# Designing a minibinder against a DUF6471 domain-containing protein

A tryptophan in a loop marks one end of this binding site, which continues across helices bearing charged side chains to a patch of valine and alanine. The target is a DUF6471 domain-containing protein from Burkholderiaceae, and the binder is an 89-residue miniprotein. All structures and binding effects described here were predicted by computer, and none was measured.

Target sequence: MENCWAKLASRAARGMLARQDMSYADLAGELAIIGVPESPRAVEAKIIRGTFRFTFFLQALVASRADCPYQWAGSLFAEEPWQARTARVFGAEMAGQPWLSWRMLSSRLEEIGVTVEHDSLRAQLESGSFSMTLFLQCATVCRFESVYRFLDASSLNRAAVAGASAP

Starting binder: SLSESEEAFLRRAAGRLEAVLKEASSSSSPEEKALLLEDARQSFLNAYDMLEPFLRDDDDGKPISLSDFARLFLDFSSDGSLAEFFREL

The binder met the target through its first two helices. Each design was made from, and compared with, the best one so far, called the baseline.

## Helix 2 beside target W99 and M104

For binding to the target, E38G was predicted to be neutral. Binder E38 had rested against target W99, whereas glycine, lacking a side chain, made no lasting contact. Binder M50 also shifted from target A160 and V161 toward T140 and V141. The contact with the tryptophan seemed dispensable, but the starting design remained the baseline.

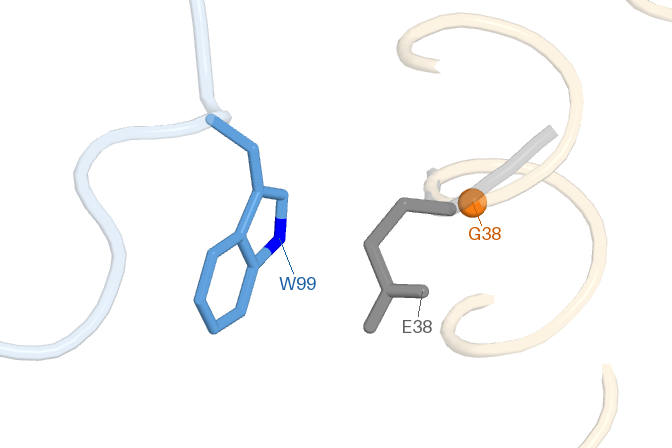
E38G beside target W99, with the old side chain gray, the new one orange and target residues blue, as in every close-up. Dashes in these pictures mark polar contacts in a single prediction; a bond that most other predictions lack is treated as absent in the text.

In this model, D39Y appeared to leave the binder far worse at binding the target. Binder D39 had touched target M104 and formed a salt bridge with R108. Tyrosine reached W99, L100 and M104 and hydrogen-bonded to the M104 backbone, but that bridge was gone, as was the one between binder R16 and target E111. The added contact apparently could not replace the charge pairing.

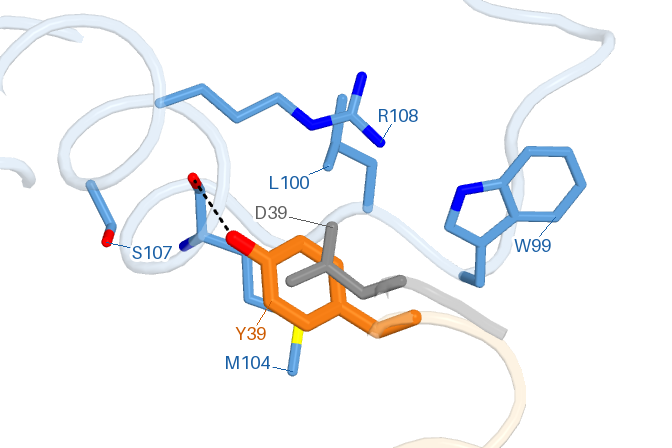
D39Y among target W99, L100, M104 and R108.

Introduced into the binder, L36R gave a severely compromised predicted affinity. The leucine had lain against target M104, which arginine only grazed, and binder R16 lost its hydrogen bond to target S107. Trading a greasy side chain for a charged one probably spoiled a hydrophobic match.

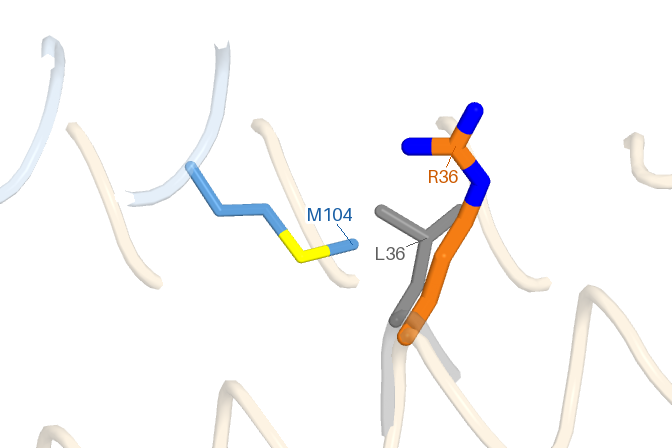
L36R next to target M104.

## Around target N157 and V161

With E38W/M50N, the binder was predicted to grip the target far worse. Binder E38 had touched target W99, and M50 had covered N157, A160 and V161. The mutant could not be placed reliably on the target, so its contacts were unknown and neither mutation could be blamed alone.

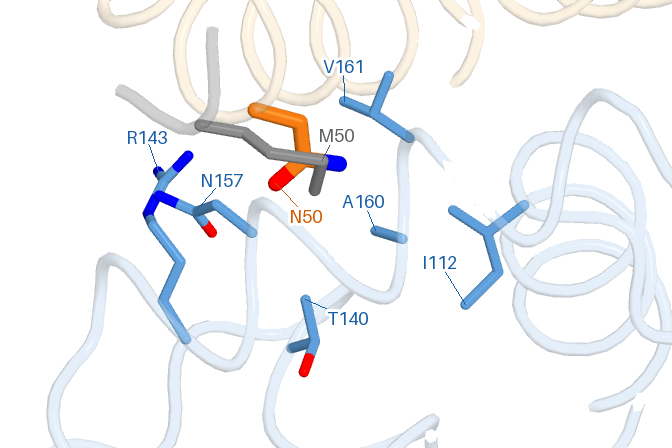
M50N near target T140, N157, A160 and V161.

Variant F54M was predicted to be affinity-enhancing. On helix 2, the phenylalanine had contacted target N157 and R158; methionine kept both and added V161. Binder F9 also reached V161, while M50 moved from A160 and V161 toward T140. A flexible chain may fit this surface more comfortably than a rigid ring. This design became the baseline.

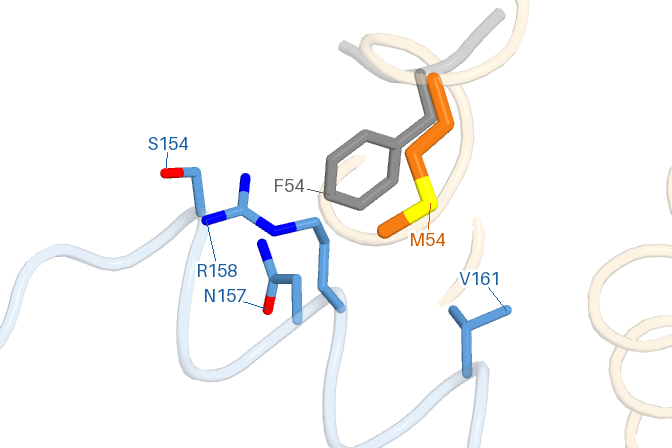
F54M with target N157, R158 and V161.

Relative to the baseline, E6W seemed to disfavor complex formation in the model. Both side chains at this helix 1 position only brushed target V161, so the large ring added no real interface. Binder F9 lost its contact with V161, but the contacts offered little further explanation.

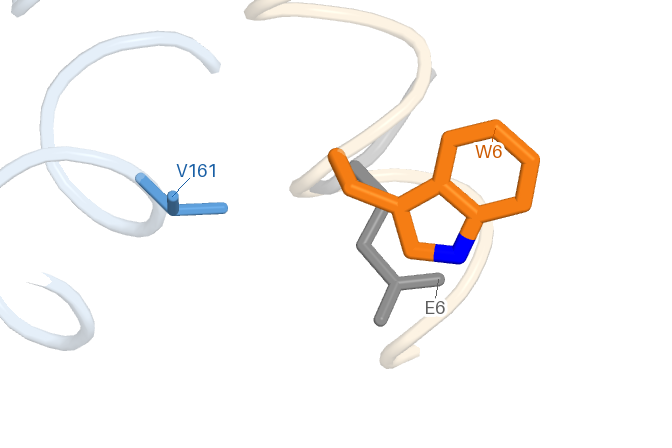
E6W near target V161.

## Along the face of helix 2

For binding to the target, Q42Y/M54W was computed to be detrimental. Binder Q42 had leaned on target W99; tyrosine instead met Q97, R108 and C142, hydrogen-bonding to Q97 and the C142 backbone. Tryptophan at binder position 54 retained R158 and V161 but lost N157. New hydrogen bonds were no guarantee of improvement, though the two mutations could not be judged separately.

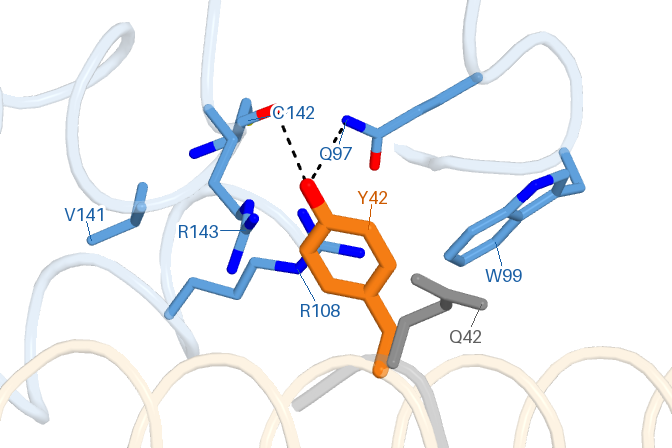
Q42Y among target Q97, W99, R108 and C142.

In this model, D39F left the binder much poorer at binding. Phenylalanine touched target W99 and M104 but could not form the aspartate's salt bridge with R108, and binder L36 slipped off M104. Both aromatic replacements had now removed that bridge at heavy cost, suggesting that this position needed its negative charge, its small size, or both.

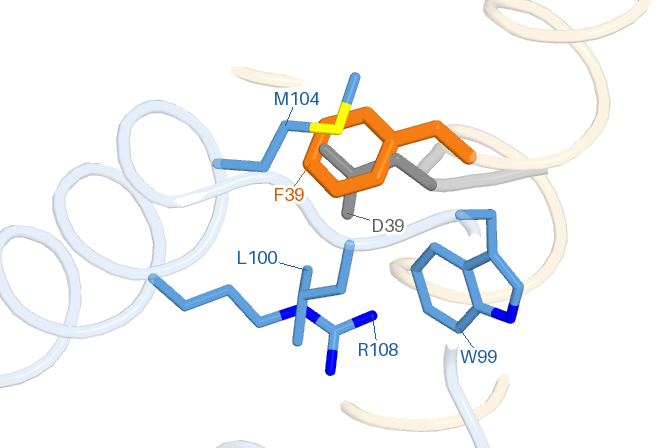
D39F with target W99, M104 and R108.

Introduced into the binder, M50H sharply lowered the predicted affinity. The methionine had been nestled against target T140, V141 and N157. Histidine kept T140, reached A160 and hydrogen-bonded to N157, but let go of V141, while binder M54 lost N157 and A8 lost A164. Although polar bonds also appeared nearby, this spot seemed to prefer a pliable, nonpolar chain, a reading consistent with the earlier design containing M50N.

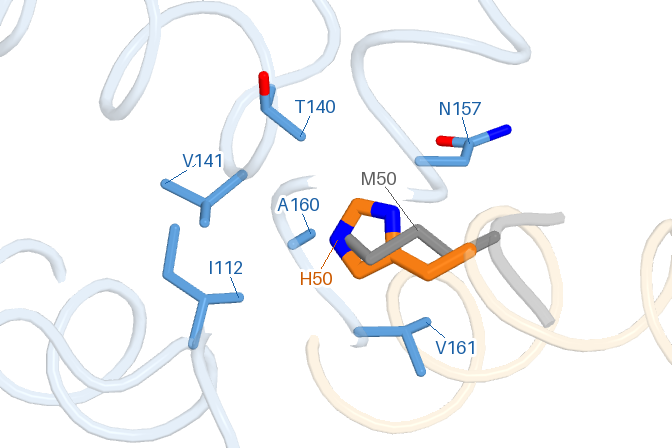
M50H among target T140, V141, N157 and A160.

## Helix 1 and its neighbors on helix 2

With E4P/R12V, the binder's modelled grip was far weaker. Binder position 4 only skimmed target S165 before and after. Binder R12 had touched E111 and A164 and hydrogen-bonded to the backbones of E110, A164 and A166, whereas valine kept only the E111 contact. Losing those bonds was a plausible cause, but proline could also have disturbed the start of the helix.

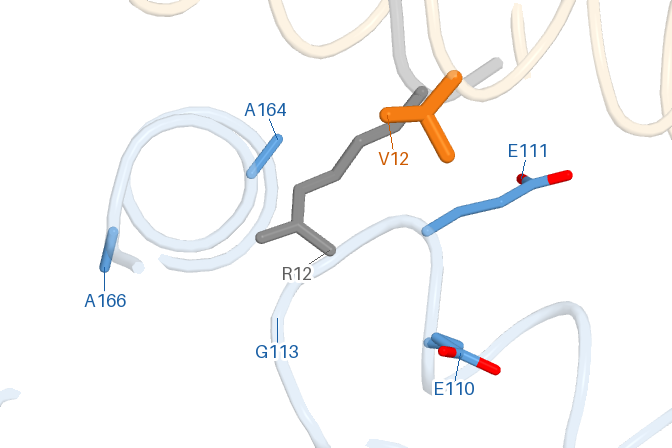
R12V with target E110, E111, A164 and A166.

Variant F9Y/L51Q was predicted to be strongly affinity-lowering. Tyrosine preserved binder F9's contacts with target V161 and A164 and added E111 and I112. Glutamine gave up the hold that binder L51 had on V161. Both mutations brought polar groups to a largely hydrophobic patch, so either might have been costly.

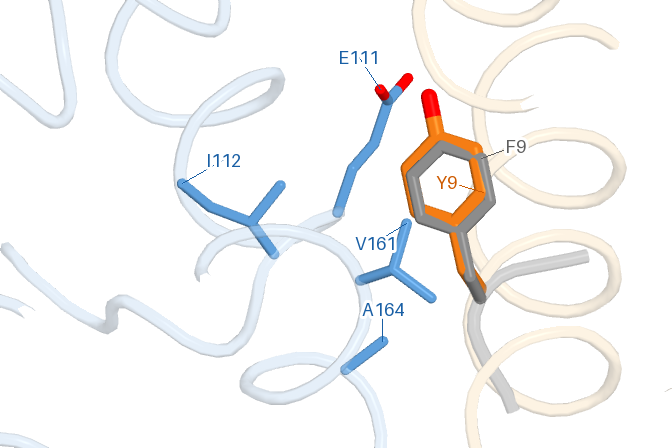
F9Y among target E111, I112, V161 and A164.

Relative to the baseline, S43A/M54F was predicted to disfavor complex formation markedly. Binder S43 had lightly brushed target R108 and E111, and alanine brushed only R108. The restored phenylalanine touched the same residues as M54, but binder F9 lost V161 and R16 lost its hydrogen bond to S107. This fitted the earlier preference for methionine, although a contribution from S43A could not be excluded.

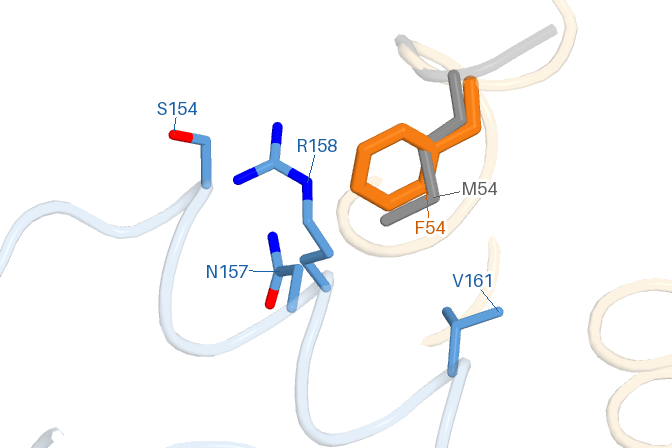
M54F with target N157, R158 and V161.

For binding to the target, L36M/L51E was expected to be highly detrimental. The binder's leucines had covered target M104 and V161, respectively, and the mutant yielded no trustworthy complex to inspect. A charge beside valine would be a poor match, echoing the design containing L51Q, but neither change at position 51 was tested alone.

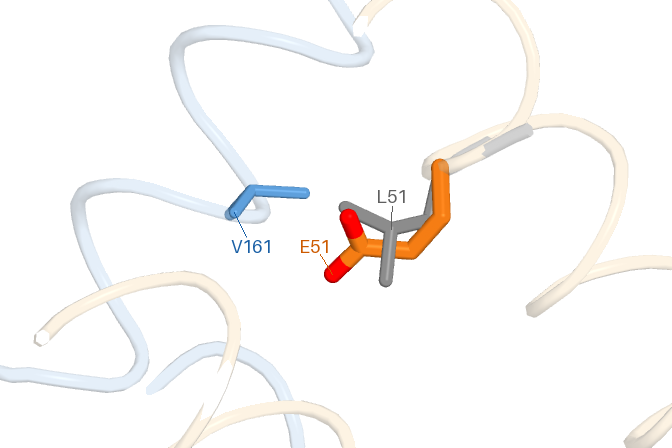
L51E near target V161.

## Across from target E111

In this model, R16M appeared to make the binder worse at binding. Binder R16 had lain along target S107, R108 and E111, with a hydrogen bond to S107 and a salt bridge to E111. Methionine touched only E110 and E111, and binder L36 lost M104. The mutation removed a positive charge from beside target R108, but the lost interactions apparently outweighed any relief.

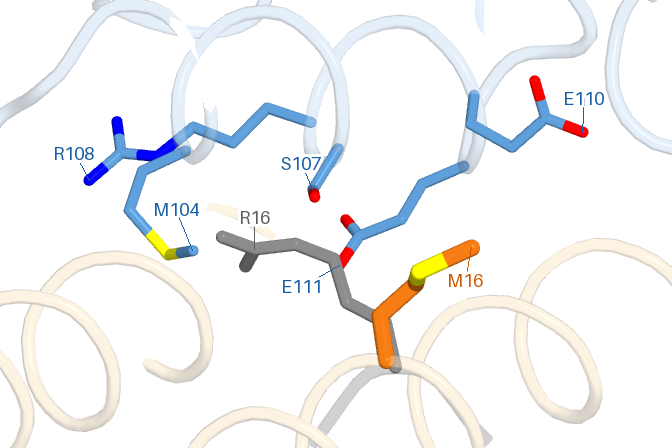
R16M among target S107, R108, E110 and E111.

Introduced into the binder, R12K/S43G improved the predicted affinity. Lysine kept the arginine's contacts with target E111 and A164 and its hydrogen bond to the A164 backbone, but not those to E110 and A166. Glycine, like the serine, scarcely reached target R108. Elsewhere, binder A8 gained S165, F9 gained I112, and D39 added a backbone hydrogen bond with R108, while R16 lost its salt bridge to E111. The helices may have settled more snugly, though neither mutation could be credited alone. Both were carried forward.

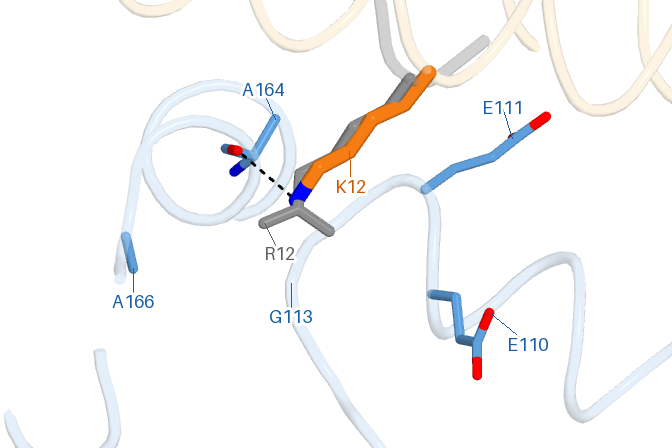
R12K with target E110, E111, A164 and A166.

## What the target wants from a binder

The best design combined R12K, S43G and F54M, and was predicted to bind far better than the starting one, with a confidently modelled interface.

Final binder: SLSESEEAFLRKAAGRLEAVLKEASSSSSPEEKALLLEDARQGFLNAYDMLEPMLRDDDDGKPISLSDFARLFLDFSSDGSLAEFFREL

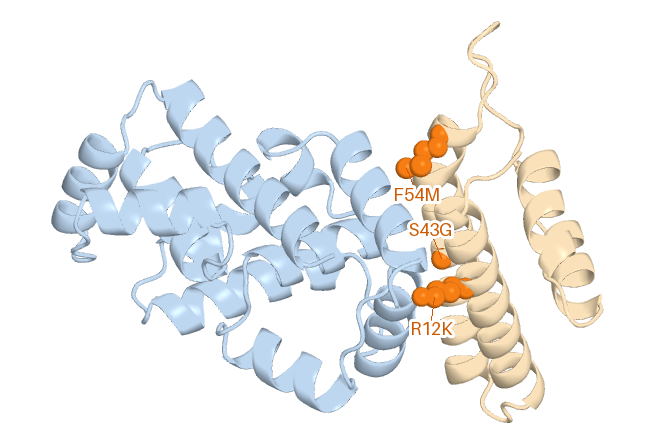
The final complex, with the target pale blue, the binder pale orange and side chains that differ from the start shown as orange spheres.

The predictions favored nonpolar cover for target M104 and the region around V161. Binder L36, M50 and M54 had support from single mutations, while F9 and L51 were changed only in pairs. Methionine suited position 54 better than phenylalanine, and position 38 needed no side chain against W99.

Among polar positions, the predictions favored binder D39 opposite target R108, R16 reaching S107, and a long, basic residue at position 12 bonding to the A164 backbone, best as lysine together with G43. The final model also paired binder E23 with target R103 and D49 with R143, though neither binder position was varied.

The predictions argued against aromatic rings at binder position 39, tryptophan at position 6, and polar or charged replacements at the hydrophobic contacts. Extra contacts seldom compensated when a well-matched side chain was lost.